Designing an antibody Fv against pyridoxamine 5'-phosphate oxidase

The target is pyridoxamine 5'-phosphate oxidase from Methanospirillum, and both proteins are numbered sequentially along each chain shown.
Target sequence: MTQITEFFKPGTTVNIATIDDGLPRVRPFQFQFESDGKLFFCTAKTKDVYNQLTKNPAIEFVATSPEYVTMRVSGKVTFTDDKNLKEKILSGNELIKTIYQTSDNPVFTLFYLDHGSVKISTMTGEPDKYLTF
Starting antibody, heavy then light chain: VH: DVQLQESGPSLVKPSQTLSLTCSVTGDSRSSSAWSWIRKFPGNRLEYMGYVLSSGSTYYNPSLKSRISITRDTSKNQYYLDLNSVTTEDTATYYCANLALGYWGQGTLVTVSA VL: DIVLTQSPATLSVTPGNSVSLSCRASQSEGGIIHWYQQKSHESPRLLIKYTEILESGIPSRFRGRGRGTRFRLSINSVETEDFGMYFCQQVGVRQRTFGGGTKLEIK

The predicted pose of the binder on its target:
């Protein structure tokens, strides 16, 4: 977990791939925070990605550092509307607060990975590194 | 309740800078984004940009070279500067908090020689 | 950039009839739409927030629906005070684009 959270800071943009009736879809998300071994993101229930993930929760996301270190994370997501977690996002992310304003917003929802597979690749000739959490 | 009031000149000459102030009163000190929107003759709305309490900004790309939005959080005031105006900048200017649905009354600014 | 296309540009209706106004986003990320009413010489008034949530104080004859790129504002049994301009707005961190508007007028 430490290697993941050292690479993915709160506010880091990652590209998340989802499945839409067998077709791949991808779009950027901001990583929000890690809590209790979970990697959190947020979205609106009115977006297409919400419907995609409720039908098929499998994701993969990737980010590449300026040094060309690539971290690829895969797993299945779980949605939560936990009020305390929503408040944590809103207090720590000024931009997300501009959209949703309050934790009582009925379209504001969170999803997280609580376990998954990680692949770390570099451009150094070193073998890829594999982690799980 | 939150109230917004625009103030500034109603007439500006071409090539000058249009400067407006949005004064915010009420209990919303921790609000997240304060926007400027303008309505042209012909009823078209244009989103101009926002400033956050932190000072971070977003500007409509069509205005990016001419626009500056700033704030003074101690006065709860938000400012619009639009440089090098032409007659095409004649519009009613609003400040707003769009997520909360608060709009000022609007101020008509005419750009004319 | 997301373009919002509202149709029709003008909608003529007899009071008491129901109407539906269309707002279409150019891209599928348009999942959060606000709807505004603006009457002559007034500031825009928020009617519907977050695509489907009625703003406090707005009559229940107004209803928002939509997902993806297709959004609609319905007015059940139009009243004379409903005539004016209606705008949809895409809301995101850096995308706060307005549609071109629909003028609702008496037939």
């Amino acid at each position: 977990m430490t290697q993941i959270t050292e690479f993915f800071k709160p506010g880091t943009t990652v590209n998340i791939a989802t499945i839409d009736d067998g077709l791949p879809r991808v779009r950027p998300f901001q990583f929000q925070f890690e809590s209790d071994g979970k990697l959190f993101f947020c979205t609106a229930k009115t977006k297409d990605v919400y419907n995609q993930l409720t039908k098929n929760p499998a994701i993969e996301f990737v980010a590449t550092s300026p040094e060309y270190v690539t971290m690829r994370v895969s797993g299945k997501v779980t949605f939560t509307d936990d009020k305390n977690l929503k408040e944590k996002i809103l207090s720590g992310n000024e931009l997300i607060k501009t959209i949703y304003q309050t934790s009582d917003n009925p379209v504001f929802t969170l999803f997280y990975l609580d376990h998954g597979s990680v692949k770390i690749s570099t451009m150094t000739g070193e073998p890829d590194k594999y982690l799980t959490f | 309740d939150v109230q917004l009031q625009e103030s500034g000149p109603s007439l500006v000459k071409p090539s000058q800078t249009l400067s407006l102030t949005c004064s915010v009163t009420g209990d919303s000190r921790s609000s997240s984004a304060w926007s400027w929107i303008r309505k042209f003759p012909g009823n078209r709305l244009e989103y101009m940009g926002y400033v956050l309490s932190s000072g971070s900004t977003y500007y409509n790309p069509s205005l990016k070279s001419r626009i500056s939005i700033t704030r003074d959080t101690s006065k709860n005031q938000y400012y619009l500067d639009l440089n090098s105006v032409t007659t095409e900048d004649t519009a009613t200017y609003y400040c707003a908090n769009l997520a909360l649905g608060y709009w000022g009354q609007g101020t008509l600014v005419t750009v004319s020689a | 950039d997301i373009v919002l296309t509202q149709s029709p540009a003008t909608l003529s209706v007899t009071p008491g009839n129901s109407v539906s106004l269309s707002c279409r986003a150019s891209q599928s990320e348009g999942g959060i739409i606000h709807w505004y009413q603006q009457k002559s010489h007034e500031s825009p008034r928020l009617l519907i927030k977050y695509t489907e949530i009625l703003e406090s104080g707005i009559p229940s004859r107004f209803r928002g629906r939509g997902r993806g790129t297709r959004f609609r504002l319905s007015i059940n049994s139009v009243e004379t005070e409903d005539f004016g301009m209606y705008f949809c707005q895409q809301v995101g961190v850096r995308q706060r684009t307005f549609g071109g508007g629909t003028k609702l007028e008496i037939k």
Every structure and every effect on binding described here is computed, not measured, so whether any of these antibodies really binds is unknown.

The first design makes one replacement in the light chain, Y50I, in CDR-L2. It is predicted to destabilize the complex by a large margin, so the starting antibody remains the current lead. There, light Y50 lies against target I99, Y100, N105 and V107, and its side chain hydrogen-bonds to the backbone of I99. With isoleucine the model finds no dependable placement, so new contacts can't be read. Isoleucine is greasy but has neither an aromatic ring nor a hydroxyl, which probably matters here.

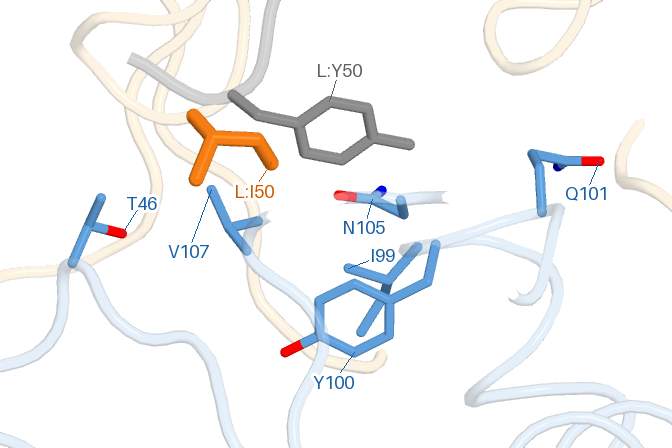
Light Y50I near target I99, Y100, N105 and V107, laid onto the earlier design's pose, with the old side chain gray, the new one orange and target residues blue. Dashes in these pictures mark polar contacts in a single prediction; the text goes by what most predictions agree on, which may be fewer bonds.

The second design combines heavy S54Y in CDR-H2 with light S28F in CDR-L1 and light G92A in CDR-L3. Together they are predicted to be severely damaging, and the starting antibody stays in front. Heavy S54 hydrogen-bonds to target E94 through both backbone and side chain, while light S28 and G92 only graze D48 and I99. The combination has no reliable modelled pose. Bulky tyrosine may crowd the spot that small serine fills, but the three replacements can't be separated.

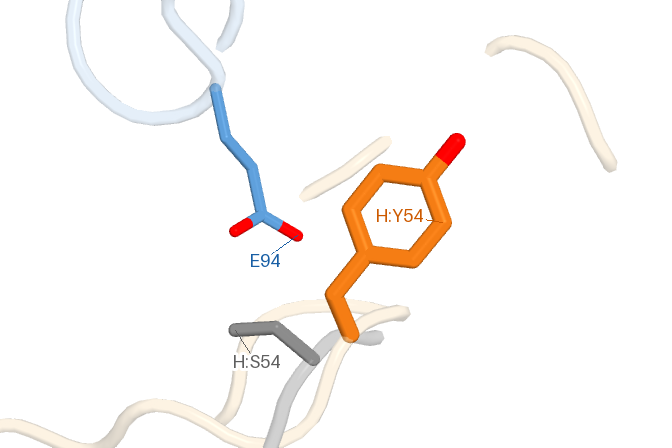
Heavy S54Y beside target E94, laid onto the earlier design's pose.

Next comes light V93L alone, in CDR-L3. The modelled interface improves greatly, and this design becomes the current lead. Valine touches target L95 and I99; leucine reaches Q30 and L95 instead. Around it, light Y50 gains a hydrogen bond to N105 and light V91 settles against I99, while the backbone bond from light G31 to T46 disappears. The likely reason is that the longer hydrophobic side chain fills this greasy patch better.

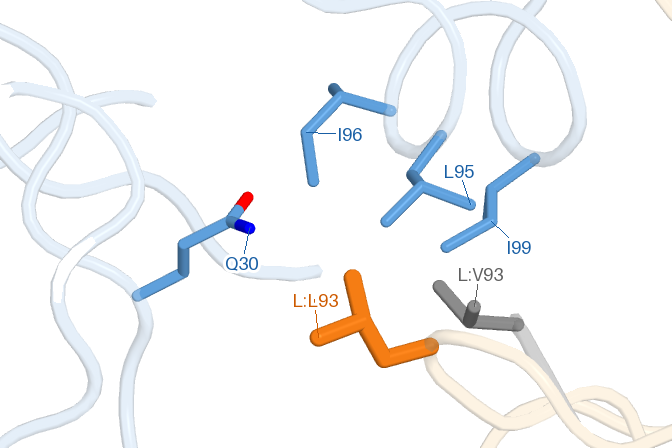
Light V93L near target Q30, L95, I96 and I99.

Now three replacements at once: heavy L52A in CDR-H2, heavy A99H in CDR-H3 and light I32M in CDR-L1. The set is predicted to destabilize the complex strongly, and the lead with light L93 is kept. Heavy L52 rests against target E94, heavy A99 lies lightly near T98 and Q101, and light I32 covers A44 and Y100. No trustworthy pose emerges for the variant. Alanine gives up most of leucine's contact surface, which may contribute, but the blame can't be divided.

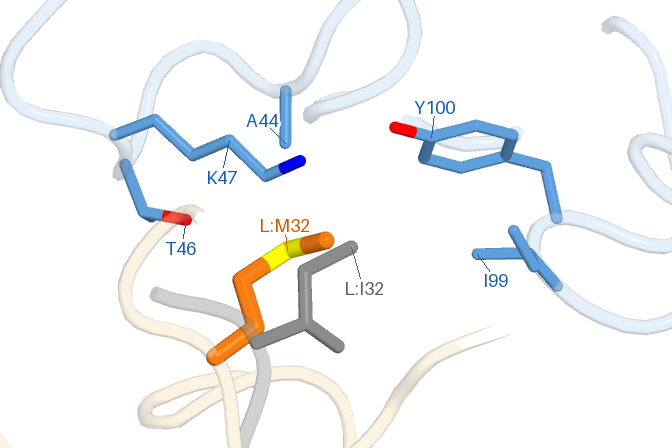
Light I32M near target A44, T46, K47, I99 and Y100, laid onto the earlier design's pose.

Heavy S54 returns, this time as S54D on its own. The replacement is predicted to be heavily damaging, so serine stays. Serine's two hydrogen bonds to target E94 are gone, and the aspartate sits close to that glutamate. Two negative charges side by side should repel, a reasonable explanation for at least part of the loss. Elsewhere, light R67 loses its bond to the backbone of K45, and light R94 comes away from L95.

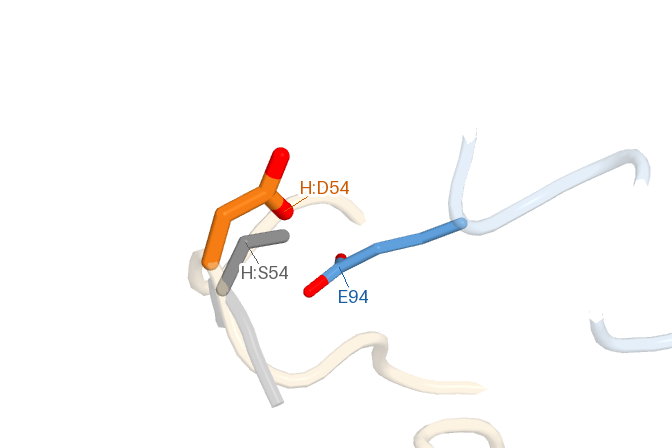
Heavy S54D beside target E94.

The following design changes heavy S32, in CDR-H1, to aspartate: S32D. It is predicted to destabilize the complex by a wide margin, and the current lead is unchanged. Yet the listed contacts look the same before and after, with either side chain only lightly touching target T98 and Q101. The contacts therefore don't explain this result.

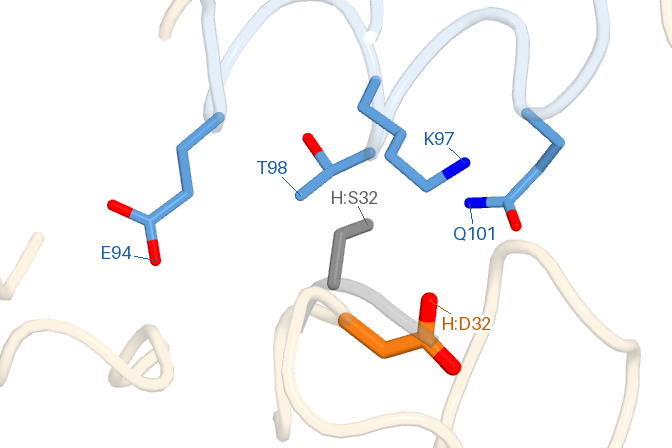
Heavy S32D near target E94, K97, T98 and Q101.

Three light-chain replacements follow: G30D and I32L in CDR-L1, and I53L in CDR-L2. The modelled interface plainly improves, and all three are carried forward in a new lead. Glycine 30 has no steady contact, whereas D30 lies against target K47 and D48 and its side chain hydrogen-bonds to the backbone of D48 and V49. L32 keeps A44 but trades Y100 for K47, and L53 still covers P106. Aspartate's new polar contacts probably help, despite its closeness to the like-charged D48, though the credit belongs to the group.

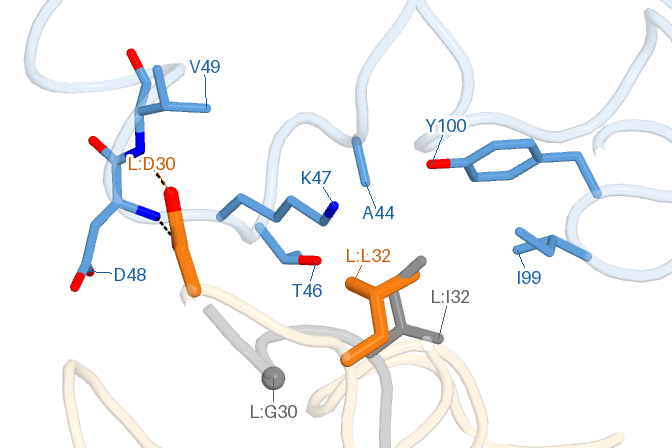
Light G30D and I32L near target A44, T46, K47, D48, V49, I99 and Y100.

The next design puts D30L, G92W and R96H into the light chain, the first in CDR-L1 and the other two in CDR-L3. Together they are predicted to be severely damaging, and the lead stands. The antibody shifts on the target: L30 and W92 both end up against P28, and H96 has no steady contact where R96 hydrogen-bonds to T98. The polar contacts of D30 vanish too, as does heavy S54's backbone bond to E94. Swapping a charged residue for a greasy one plausibly hurts, but no single replacement can be singled out.

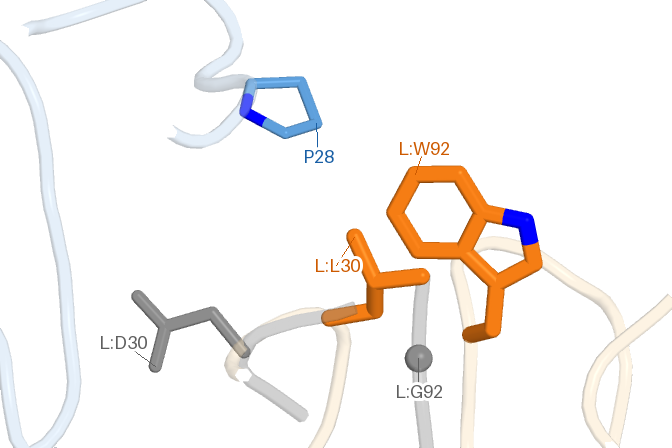
Light D30L and G92W near target P28, with the old binder laid onto the new pose.

Another triple pairs heavy S32N in CDR-H1 with light L32G in CDR-L1 and light L93V in CDR-L3. It is predicted to destabilize the complex strongly, and none of it is kept. Some contacts actually appear: heavy N32 hydrogen-bonds to the backbone of target E94 and touches K97, and light D30 forms a salt bridge with K47. Against that, G32 loses the leucine's hold on A44 and K47, and V93 touches L95 and I99 rather than Q30 and L95. Lost hydrophobic surface is a fair suspect, but the replacements remain entangled.

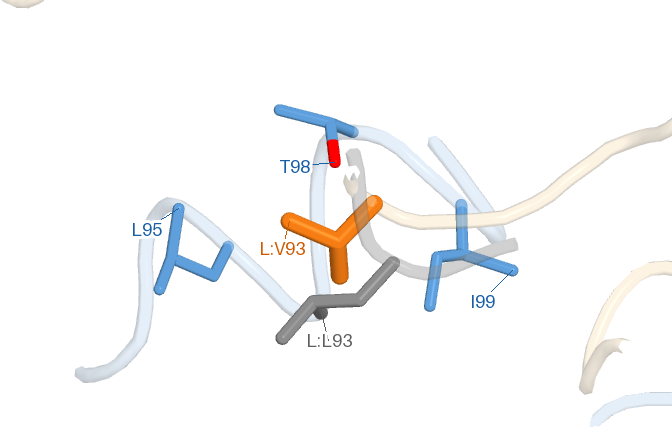
Light L93V near target L95, T98 and I99, with the old binder laid onto the new pose.

Light T51Q, in CDR-L2, is tried alone. It is predicted to be clearly advantageous and becomes the current lead. Threonine makes no steady contact here, while Q51 hydrogen-bonds to target T46, both to its backbone and to its side chain. Glutamine's longer, polar side chain suits this polar loop. Heavy S32 also comes to rest on K97 and T98, and light R67 regains its bond to the backbone of K45.

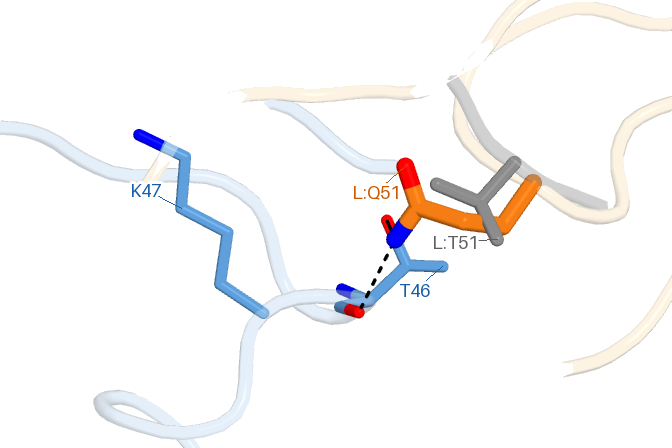
Light T51Q near target T46 and K47.

Light Q51T now appears with G92T and L93V, all in the light chain, the last two in CDR-L3. The modelled interface deteriorates, and the lead with Q51 and L93 is retained. T51 drops both hydrogen bonds to target T46, V93 has no steady contact, and T92 only brushes I99, as glycine does. Heavy Y50 and L98 gain contact with T98, which doesn't make up the difference. Lost polar and greasy contacts both fit the decline, but their shares are unknown.

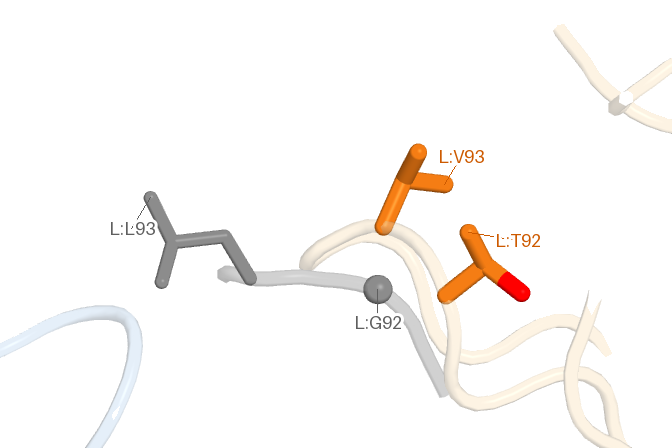
Light L93V and G92T, with the old binder laid onto the new pose and no target residue close enough to be drawn.

Light L53M in CDR-L2 is a single replacement. It is predicted to be tolerated, with essentially no change, so L53 stays in the lead. Both side chains rest against target P106. Leucine and methionine are similar in size and both hydrophobic, which fits the even result.

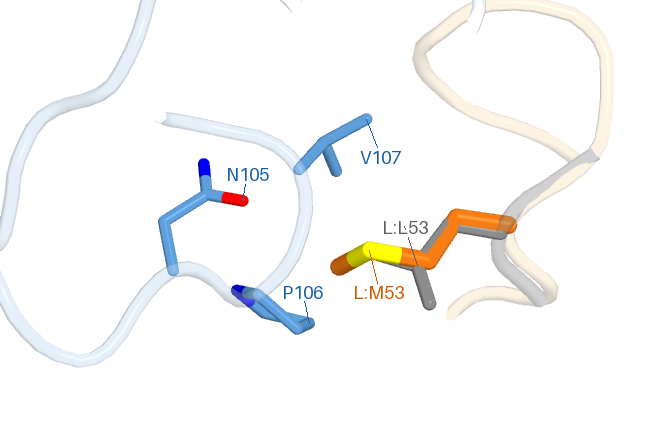
Light L53M near target N105, P106 and V107.

On the heavy chain, S32N in CDR-H1, S54D in CDR-H2 and L100M in CDR-H3 come together. The combination is predicted to be tolerated, neither gaining nor losing noticeably, and it is not carried forward. N32 moves from target K97, T98 and Q101 to E94, D54 places its negative charge near E94, and M100 lets go of Q101. Heavy S53 gains a hydrogen bond to E94, which may offset some of these losses.

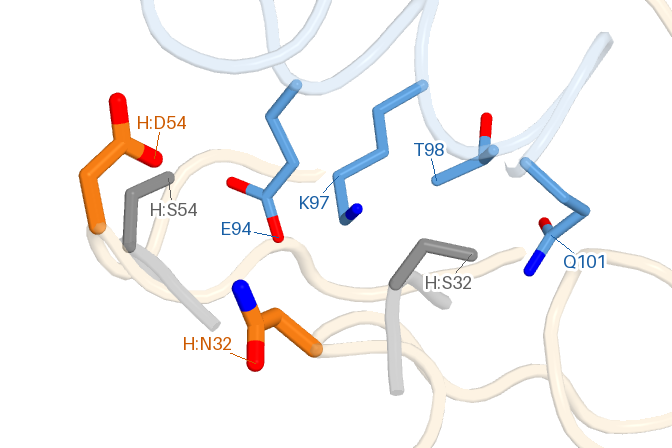
Heavy S32N and S54D near target E94, K97, T98 and Q101.

Heavy S54D is then tested alone on the current lead. Here it is predicted to be tolerated, unlike in the earlier lead, and serine is kept. The aspartate again gives up serine's bonds to target E94 and sits near its like charge. This time heavy S53 hydrogen-bonds to E94, and light D30 touches K47 and D48. Those contacts may compensate, so the penalty seems to depend on the surrounding design.

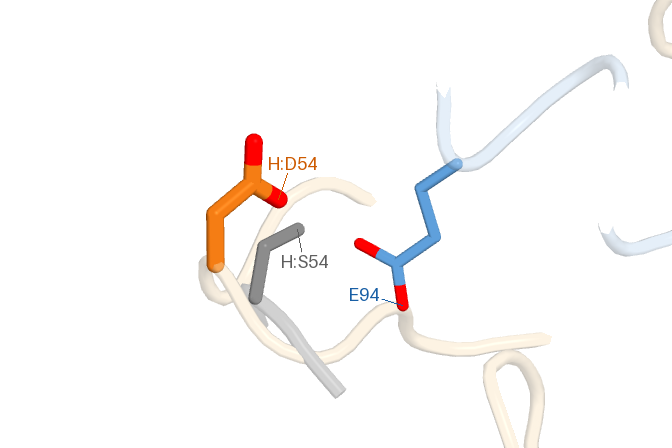
Heavy S54D beside target E94 in the current lead.

Heavy Y50V, in CDR-H2, is next. The modelled interface neither improves nor deteriorates appreciably, and the lead keeps tyrosine. Y50 has only a light touch on target L95, and V50 has no steady contact. Since the original residue contributes little, its loss should cost little; heavy Y58 also moves onto L95.

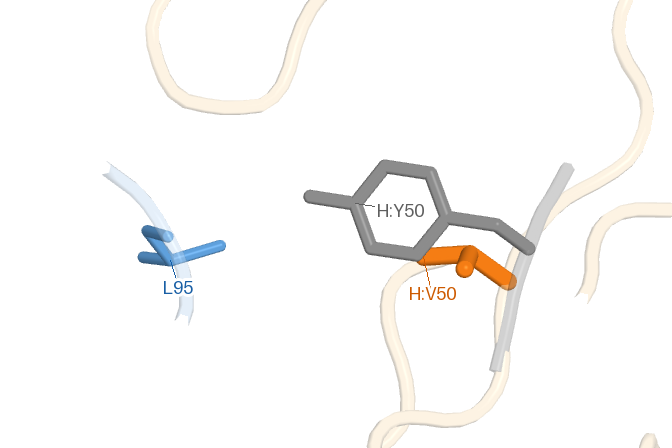
Heavy Y50V near target L95.

Three light-chain replacements come next: L32K in CDR-L1, with G92N and L93S in CDR-L3. They are predicted to be severely damaging, and the lead is unchanged. L32 covers target A44, K47 and Y100, and L93 covers Q30 and L95, but the variant has no dependable pose. Lysine would bring positive charge near K47, and serine is small and polar where leucine is greasy. Either could hurt, but the group can't be untangled.

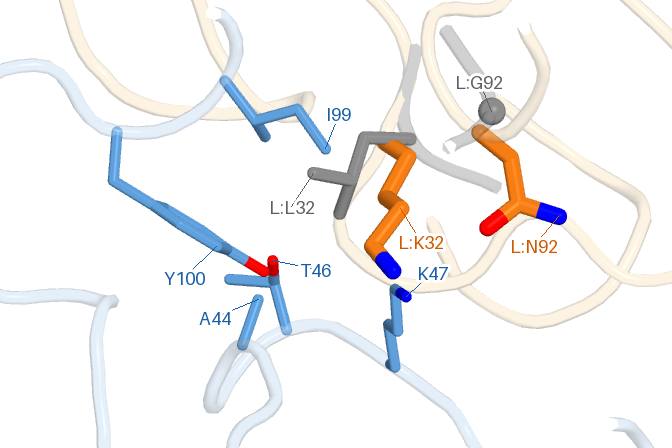
Light L32K and G92N near target A44, T46, K47, I99 and Y100, laid onto the earlier design's pose.

Finally, heavy Y50F alone. It is predicted to be tolerated, with no clear change, and is not adopted. F50 settles against target L95, joined by heavy L52 and Y58, while heavy S32 loses its contacts with K97, T98 and Q101. New greasy contact and lost contact at S32 may roughly cancel.

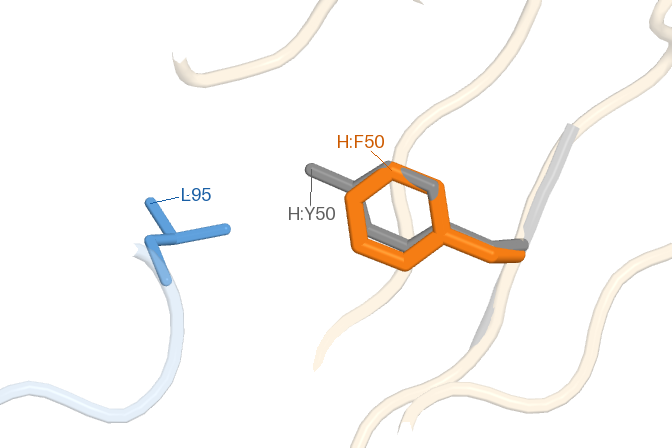
Heavy Y50F near target L95.

The best design overall is therefore the one that gained light T51Q. It differs from the start by five light-chain replacements, G30D, I32L, T51Q, I53L and V93L, and its complex is predicted to be far more favorable.
Final antibody, heavy then light chain: VH: DVQLQESGPSLVKPSQTLSLTCSVTGDSRSSSAWSWIRKFPGNRLEYMGYVLSSGSTYYNPSLKSRISITRDTSKNQYYLDLNSVTTEDTATYYCANLALGYWGQGTLVTVSA VL: DIVLTQSPATLSVTPGNSVSLSCRASQSEDGLIHWYQQKSHESPRLLIKYQELLESGIPSRFRGRGRGTRFRLSINSVETEDFGMYFCQQVGLRQRTFGGGTKLEIK

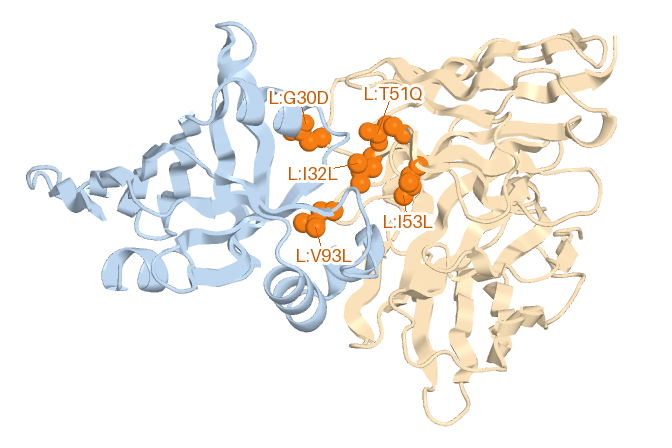
The whole final complex, with the target pale blue, the binder pale orange and the side chains that differ from the start as orange spheres.

So what does this target want from a binder? The predictions favor a light chain that grips both the helix around L95 to Y100 and the loop around T46. Light Y50 should stay aromatic with its hydroxyl; isoleucine is a poor substitute. Light 93 wants leucine over valine, the clearest single gain. Light 51 wants a polar side chain long enough to reach T46, as glutamine does. Light 53 accepts leucine or methionine against P106. Light D30, which also forms a salt bridge with R27 in the final model, and light L32 look useful, but they arrive together with L53, so their separate worth is open. Keeping light R96 for T98 is prudent, though its only replacement comes within a group.

On the heavy chain, a small serine at 54 suits E94. Aspartate there is costly in one setting and neutral in another, so it offers risk without predicted benefit. Aspartate at heavy 32 is best avoided, even though the contacts don't say why, while asparagine there gives mixed results in combinations. Heavy Y50 is more forgiving. Above all, the predictions advise against trading greasy contact for small or charged side chains beside L95 and A44, and against placing negative charge next to E94.